A nanobody against a bacterial HNH domain-containing protein

The target was a bacterial HNH domain-containing protein, possibly a single domain of it, with this sequence: MFASPEREAGMIGEYECELCERIVGEVTKHHLIPRTRHSNKKNKKEFDRTEVRTRLALFCRPCHKQVHAVLTEKQLERDYNTLDFLKEHEEIAKFIAWIKTKPAGTQVTVRTNKKKGR

The binder was a nanobody of 125 residues, which began as: QVQLVETGGGLVQAGGSLRLSCAASGRTSRIKSMAWFRQAPGTEREFVALIVLEDITDYADSVKGRFVISRDNDKNMAYLQMNSLKSEDTAIYYCGAILRASSGNLAEEEAYNYWGQGTQVTVSS

Structure prediction before any mutation:
């Protein structure tokens, strides 16, 4: 279960947003791997445990809101559970290209998936 | 651009302790993840410990319970406290860092974008 971006406590400090790559003053945590869906083994189970415990991304609030506006929790868990997959999504990629041109702290109104469902 | 510098290596007797430091310079933003790897002659670089953010840590089984990774919240510094040292801990210790997300396993050296030059740790019997 994913926490809403609006409800998640932000981490204050100078961070790089991992979606848009801007340097920002606040990020929130986005957990990429559902605990039960990823079991990509290499040699040892410890790689799997380490990956689960450490696979999170730090997103600025506009990027985090956009991810949840474009993708449902089920889609995130099933189809977009890596940062590479998220960045390959057409609407996410377009948003990244746009927001990279904006100063940190730019207020952004994001659209919901309901508009795209038509 | 980030430069990493390891310090604190040296010669120590088995059973002793050392504390390694890794200082990152060239950027003011906080580094998401820092790690220590080590390499003995004739071997591949092996994972030792990692820290994500300020408190998410993991360790190689061979050092668990003996080594503690930590970092300074106000600076981009990481530390490796090495206790109960054994001769098999002899190696060059490298600090690695990621400024942004990797899609890979953080216990693999390919996950890290920046590396220091290494510091030698030698444990005598």
């Amino acid at each position: 279960m994913f926490a809403s971006p609006e409800r998640e406590a932000g981490m204050i400090g100078e961070y790089e947003c991992e979606l848009c790559e801007r340097i920002v003053g606040e990020v929130t945590k986005h957990h990429l791997i559902p605990r039960t869906r990823h079991s990509n083994k290499k040699n040892k189970k410890e790689f799997d445990r380490t990956e689960v415990r450490t696979r999170l991304a730090l997103f600025c609030r506009p990027c985090h809101k956009q991810v949840h506006a474009v993708l449902t929790e089920k889609q995130l868990e099933r189809d977009y559970n890596t940062l590479d997959f998220l960045k390959e999504h057409e609407e996410i990629a377009k948003f990244i290209a746009w927001i990279k041109t904006k100063p940190a702290g730019t207020q952004v109104t994001v659209r919901t998936n309901k508009k795209k469902g038509r | 651009q980030v430069q990493l510098v390891e310090t604190g290596g040296g010669l120590v007797q088995a059973g002793g302790s050392l504390r390694l430091s890794c200082a990152a310079s060239g950027r003011t933003s906080r580094i998401k993840s820092m790690a220590w790897f080590r390499q003995a002659p004739g071997t591949e670089r092996e994972f030792v410990a990692l820290i994500v953010l300020e408190d998410i840590t993991d360790y190689a089984d061979s050092v668990k319970g003996r080594f503690v990774i930590s970092r300074d919240n106000d600076k981009n510094m990481a530390y490796l406290q090495m206790n109960s040292l054994k001769s098999e801990d002899t190696a060059i210790y490298y600090c690695g860092a990621i400024l942004r997300a990797s899609s890979g396993n953080l216990a693999e050296e390919e996950a890290y974008n920046y590396w220091g030059q290494g510091t030698q740790v030698t444990v005598s019997s």

Residues are numbered sequentially along each chain, without an antibody numbering scheme. All structures and binding effects described here were computed, and none has been tested by experiment.

The site had an acidic stretch, with target E14, E16, E18 and E21, a hydrophobic patch formed by M11, L56 and L58, and a helix bearing T50, R53 and T54. In the starting model, the binder's CDR1 lay along the acidic stretch, where R30 made a backbone hydrogen bond with target E14 and K32 formed a salt bridge with E18. CDR2 covered the hydrophobic patch and the helix, while CDR3 touched both the acidic stretch and T54. Each round was compared with the working design, the best obtained up to that point.

Round 1 made the mutation R100->L in CDR3, and predicted affinity fell. The arginine had rested against target E16 and formed a salt bridge with E21. Leucine cannot supply that charge, and the variant could not be placed reliably on the target. With the rest of the loop as it then stood, there was apparently nothing to offset the loss.

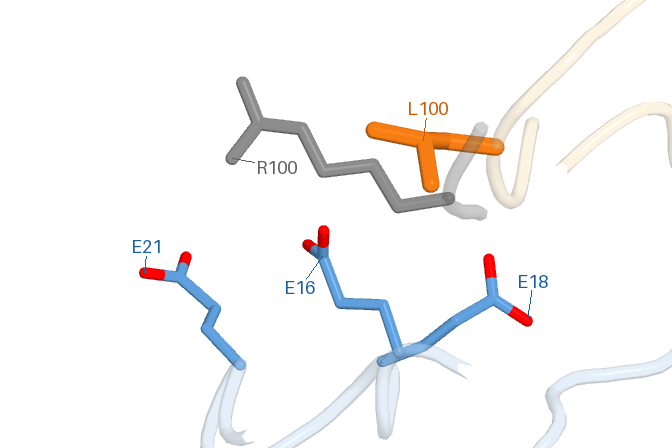
R100->L is shown near target E16, E18 and E21, with the old side chain in gray, the new one in orange and target residues in blue. The close-ups each come from a single predicted structure, whose polar contacts are dashed; the text goes by what most predictions agree on, which may be fewer bonds.

In round 2, S33->A in CDR1 was disfavored by the calculation. The serine had no consistent contact with the target, yet removing its hydroxyl left the binding mode uncertain. The interface contacts did not explain this result.

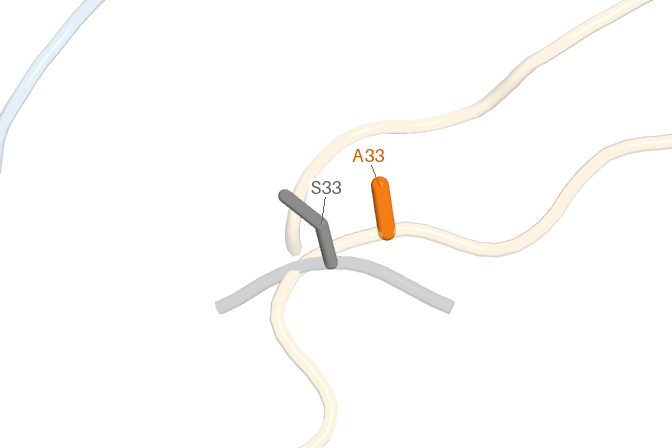
S33->A is shown with no target residue close enough to be drawn.

Round 3 tried S102->Y in CDR3, which ranked worse. The serine had only grazed target R55, and the tyrosine variant yielded no dependable model of the complex. An aromatic ring can stack against arginine, but this much larger side chain may have been awkward for the loop to accommodate.

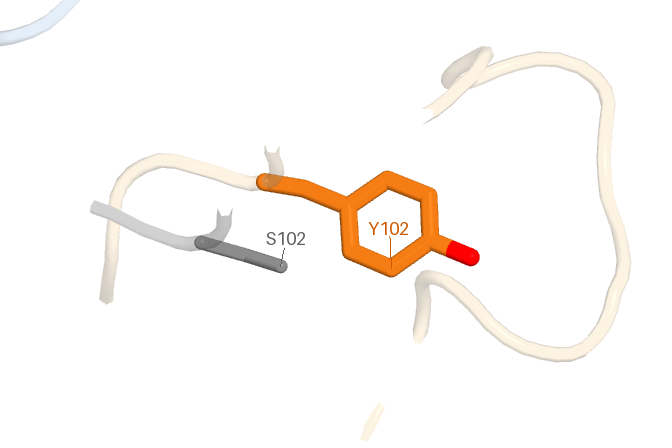
S102->Y is shown without any target residue in drawing range.

With D58->T in CDR2, round 4 was inferior by the score. The aspartate had lain against target T50, hydrogen bonded to it and formed a salt bridge with R53. Threonine can hydrogen bond but has no charge to pair with arginine, which plausibly explains why the variant found no settled position.

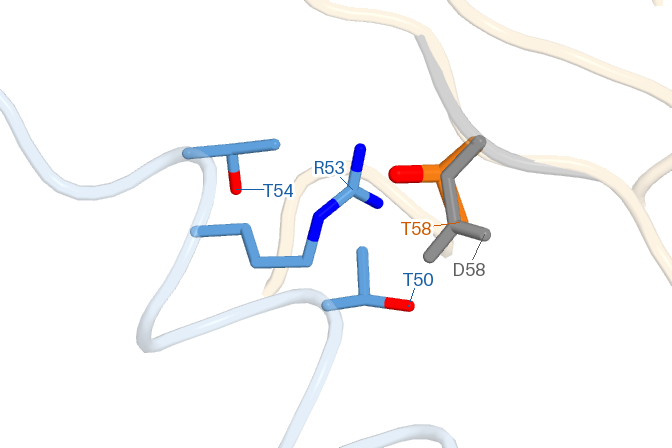
D58->T is shown beside target T50, R53 and T54, with the variant laid onto the earlier design's pose.

Round 5 combined L50->A in CDR2 with A101->L in CDR3, and the pair ranked worse. Binder L50 had been at the margin of target T50 and T54, while A101 had sat against E18 and hydrogen bonded to it through the backbone. The variant's placement was uncertain. Leucine may have crowded that close backbone approach, or alanine at 50 may have left a gap, and the two effects could not be separated.

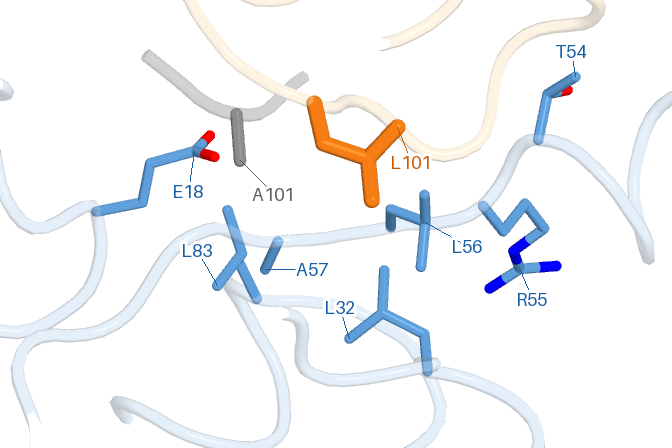
A101->L is shown among target residues including E18, L32, R55, L56 and L83.

Round 6 introduced L99->Y in CDR3, and predicted affinity dropped. The leucine had made no lasting contact with the target, and the tyrosine variant gave no trustworthy binding mode. No lost contact accounted for this, although a bulkier residue could have altered how the loop folded.

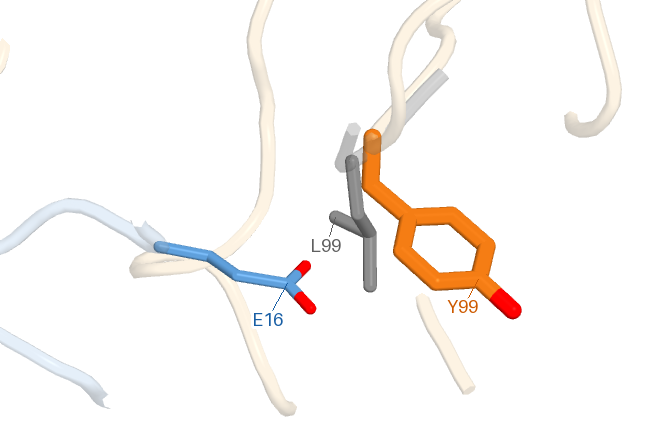
L99->Y is shown near target E16.

The mutation in round 7, I56->V in CDR2, was disfavored. The isoleucine had brushed target R53, T54 and L56. Valine is shorter by only one carbon, yet the complex could no longer be modeled with confidence. Such light contacts offered only a partial explanation.

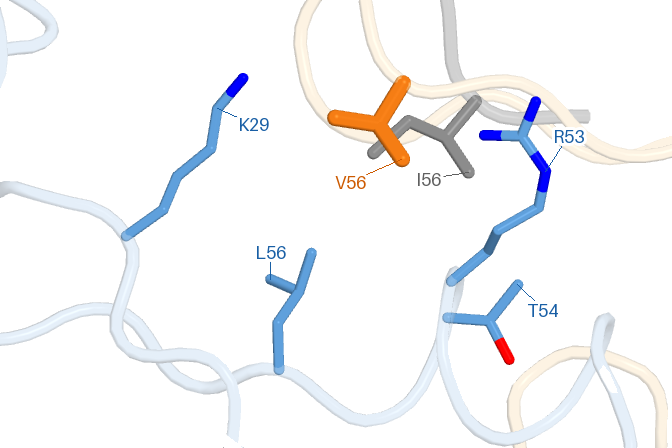
I56->V is shown with target K29, R53, T54 and L56.

Round 8 placed L53->P in CDR2 and ranked far worse. The leucine had nestled against target M11, L58 and K29, whose long side chain also offers nonpolar surface. The proline variant had no well-defined position on the target. Proline has less reach and restricts the backbone, so it probably both uncovered the patch and distorted the loop.

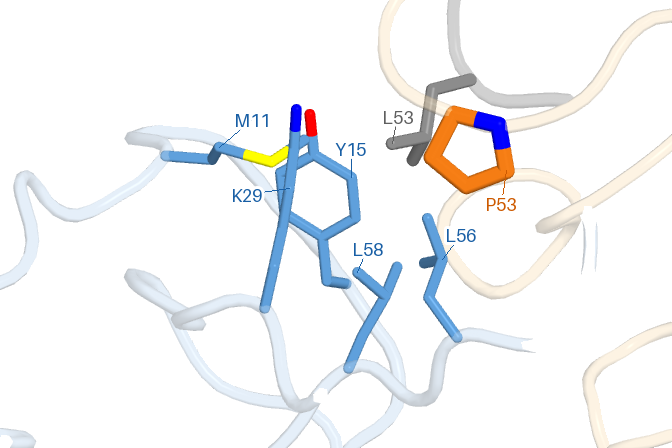
L53->P is shown near target M11, K29, L56 and L58, with the variant superimposed on the earlier design's pose.

Round 9 paired I56->M in CDR2 with R100->Y in CDR3, and the calculation disfavored the result. Methionine replaced a branched side chain at the edge of target R53, T54 and L56 with a flexible one. Tyrosine replaced the arginine that had touched E16 and paired with E21. No reliable complex emerged, and either mutation could have been responsible.

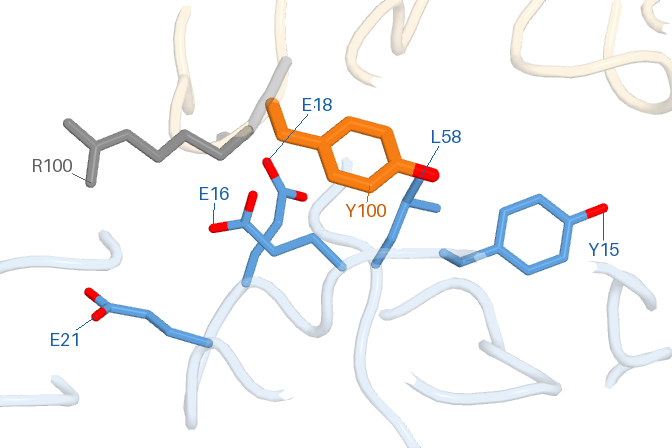
R100->Y is shown with target Y15, E16, E18, E21 and L58.

Round 10 brought together R100->L and L106->P, both in CDR3, and predicted affinity rose sharply. Position 100 gave up its contact with target E16 and its salt bridge with E21, and the leucine lay against E18 instead. At 106, leucine had touched T54, whereas proline touched both T54 and R55. The whole binder also shifted. Its S29 left target E14 and Y15, and its R30 exchanged the backbone hydrogen bond with E14 for a salt bridge with E16. Binder L50 closed onto T54, and S103 reached T82.

Because R100->L alone had been disfavored in round 1, the proline made the difference between those two variants, although it was never tried with the original arginine. Its rigid ring may have held CDR3 in a shape suited to the new placement. Both mutations entered the working design.

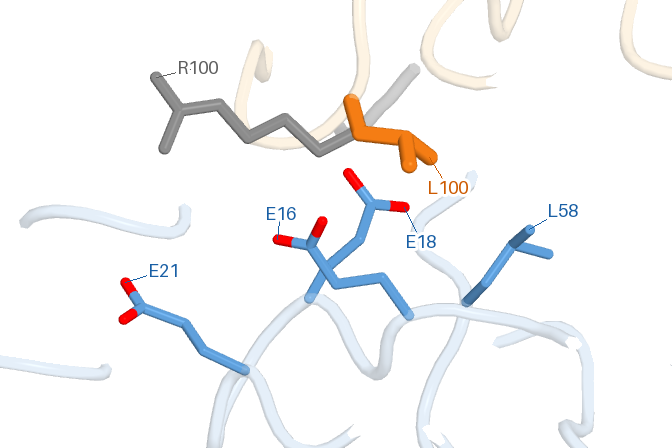
R100->L is shown with target E16, E18, E21 and L58.

In round 11, R30->H in CDR1 together with P106->S in CDR3 was far inferior by the score. Binder R30 had formed the salt bridge with target E16, and P106 had fitted against T54 and R55. Histidine is shorter than arginine and mostly uncharged, while serine is more flexible and polar than proline. The binding mode became uncertain, and the loss could not be assigned to either change alone.

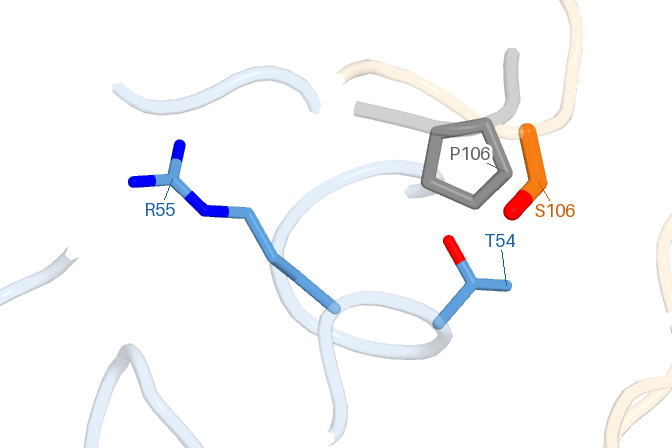
P106->S is shown beside target T54 and R55.

Round 12 made A101->G in CDR3, which ranked better. The backbone hydrogen bond to target E18 was present before and after, so the contacts showed no clear cause. Removing the methyl group may have eased a tight fit or allowed a more comfortable backbone conformation, a reading compatible with the result for the pair containing leucine at this position in round 5. G101 joined L100 and P106 in the working design.

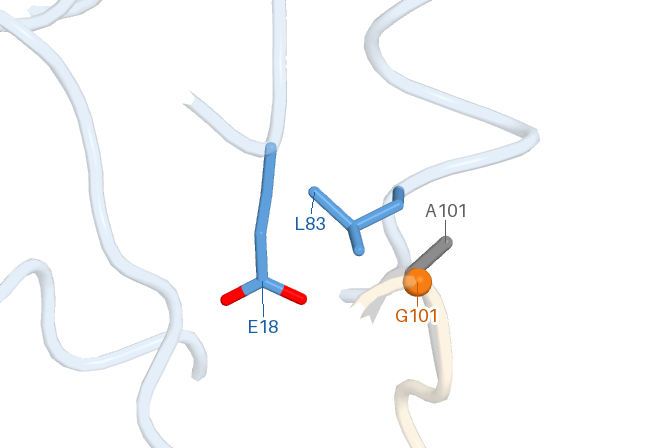
A101->G is shown near target E18 and L83.

With N113->A in CDR3, round 13 left predicted affinity essentially unchanged. Neither residue made a persistent contact with the target, which suggested that this side chain contributed little to recognition. The working design kept its asparagine.

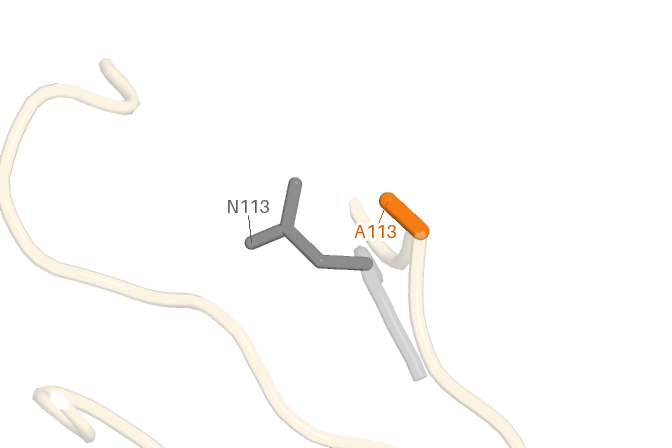
N113->A is shown with no target residue near enough to appear.

Round 14 combined R30->E in CDR1 with N105->R in CDR3 and was strongly disfavored. Position 30 lost its salt bridge with target E16 and had no regular contact left, as might be expected of a glutamate facing an acidic surface. Binder N105 had lain against E51 and R55. The arginine stayed against E51 and formed a salt bridge with it, but lost touch with R55, as did the neighboring P106. The new salt bridge did not rescue the pair, though the share of each mutation remained unknown.

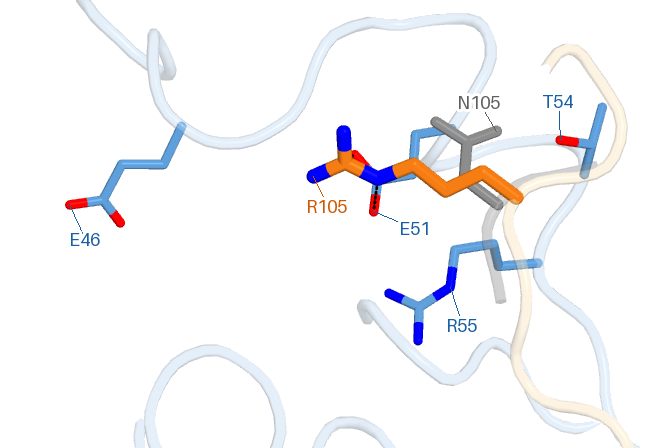
N105->R is shown with target E46, E51, T54 and R55.

Round 15 restored the original residue with L100->R, and predicted affinity fell. In the working design the leucine now touched both target E16 and E18. Arginine touched the same two but did not recover its salt bridge with E21. In the shifted placement, this position seems to have needed a side chain that covered the glutamates' nonpolar stems, with little use for a charge. Read alongside round 1, this showed that the preferred residue depended on the rest of the loop.

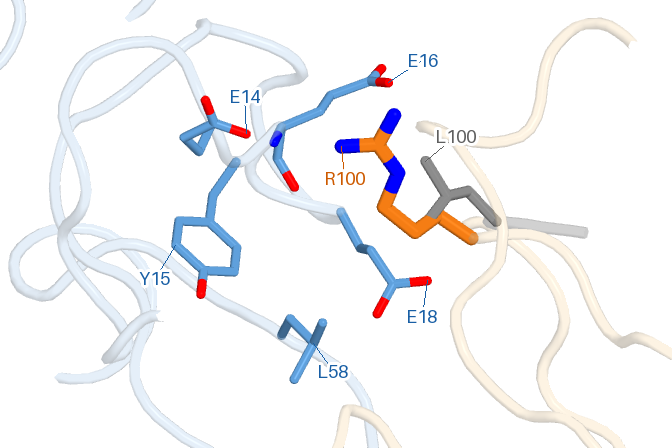
L100->R is shown with target E14, Y15, E16, E18 and L58.

Round 16 tried N105->E in CDR3, which was inferior by the score. Like the asparagine, the glutamate lay against target E51 and R55, but it brought a negative charge close to E51, and repulsion was the likely cost. Binder V52 also lost its contact with target L56. A neutral amide may have suited this spot because it could sit beside both an acid and a base without repelling either.

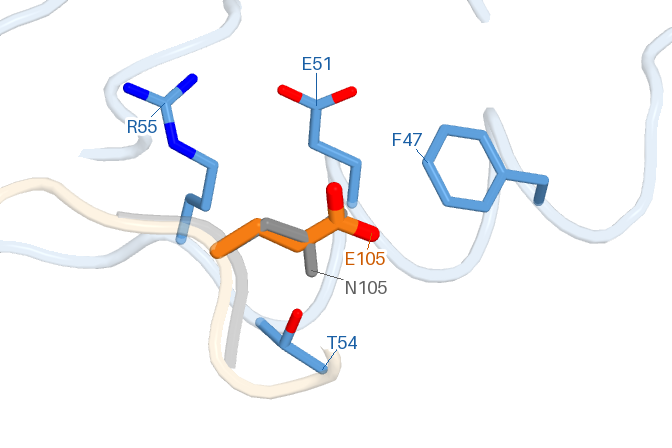
N105->E is shown with target F47, E51, T54 and R55.

Round 17 made P106->Q in CDR3 and ranked far worse. The glutamine hydrogen bonded to the backbone of target T54, but the proline's close fit against T54 and R55 was gone. Binder N105 also lost R55, while L100 gained a contact with L58. The new interactions evidently did not replace the compact ring and its hold on the loop, an inference that also agreed with the serine variant of round 11.

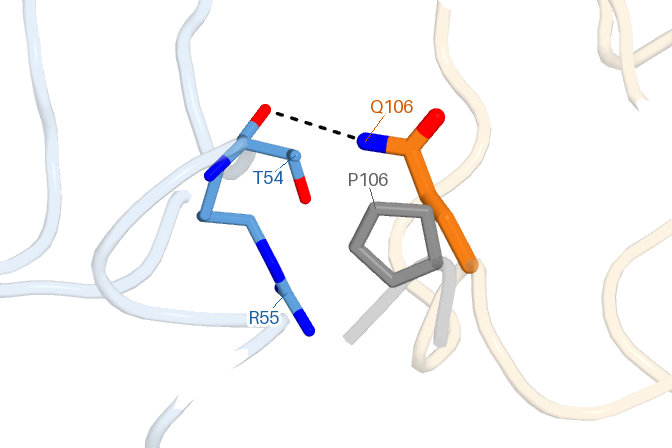
P106->Q is shown beside target T54 and R55.

The best design overall was that of round 12, carrying R100->L, A101->G and L106->P. It ranked far better than the starting nanobody, with moderate confidence in its modeled interface. Its sequence was: QVQLVETGGGLVQAGGSLRLSCAASGRTSRIKSMAWFRQAPGTEREFVALIVLEDITDYADSVKGRFVISRDNDKNMAYLQMNSLKSEDTAIYYCGAILLGSSGNPAEEEAYNYWGQGTQVTVSS

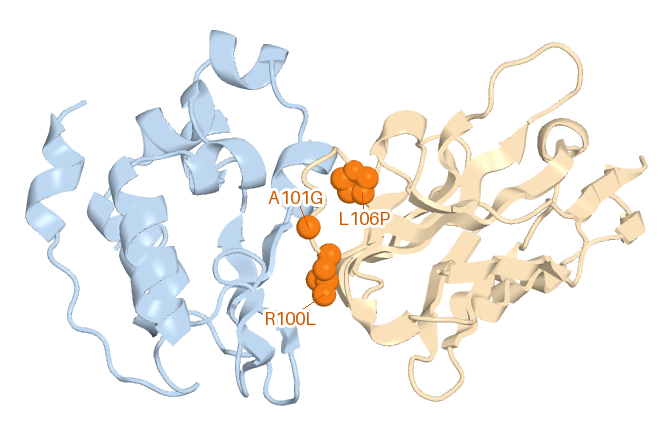
The whole final complex is shown with the target in pale blue, the binder in pale orange and the side chains that differ from the start as orange spheres.

Against this target, the predictions favored a binder with positive charge in CDR1, where R30 paired with target E16 and K32 with E18. K32 also hydrogen bonded to the backbone of L56, but was never varied. In CDR2 they favored a nonpolar side chain with the reach of L53 over target M11, K29 and L58, and an acid at 58 to engage T50 and R53. Binder L50, V52 and I56 added nonpolar contact around T54 and L56, while D55 paired with K29 and the backbone of T57 hydrogen bonded to R53.

In CDR3 the calculations favored shape over added charge: proline at 106 against target T54 and R55, leucine at 100 over E16 and E18 when that proline was present, glycine at 101 for the backbone approach to E18, and neutral asparagine at 105 beside E51 and R55. Binder S103 extended the interface to T82 and L83. The changes to avoid, by the same predictions, were proline at 53, a flexible polar residue at 106, loss of the acid at 58, an acid at 105 and tyrosine at 99 or 102. Removing the positive charge at 30 and adding bulk at 101 were also suspect, although each had been tried only alongside another mutation.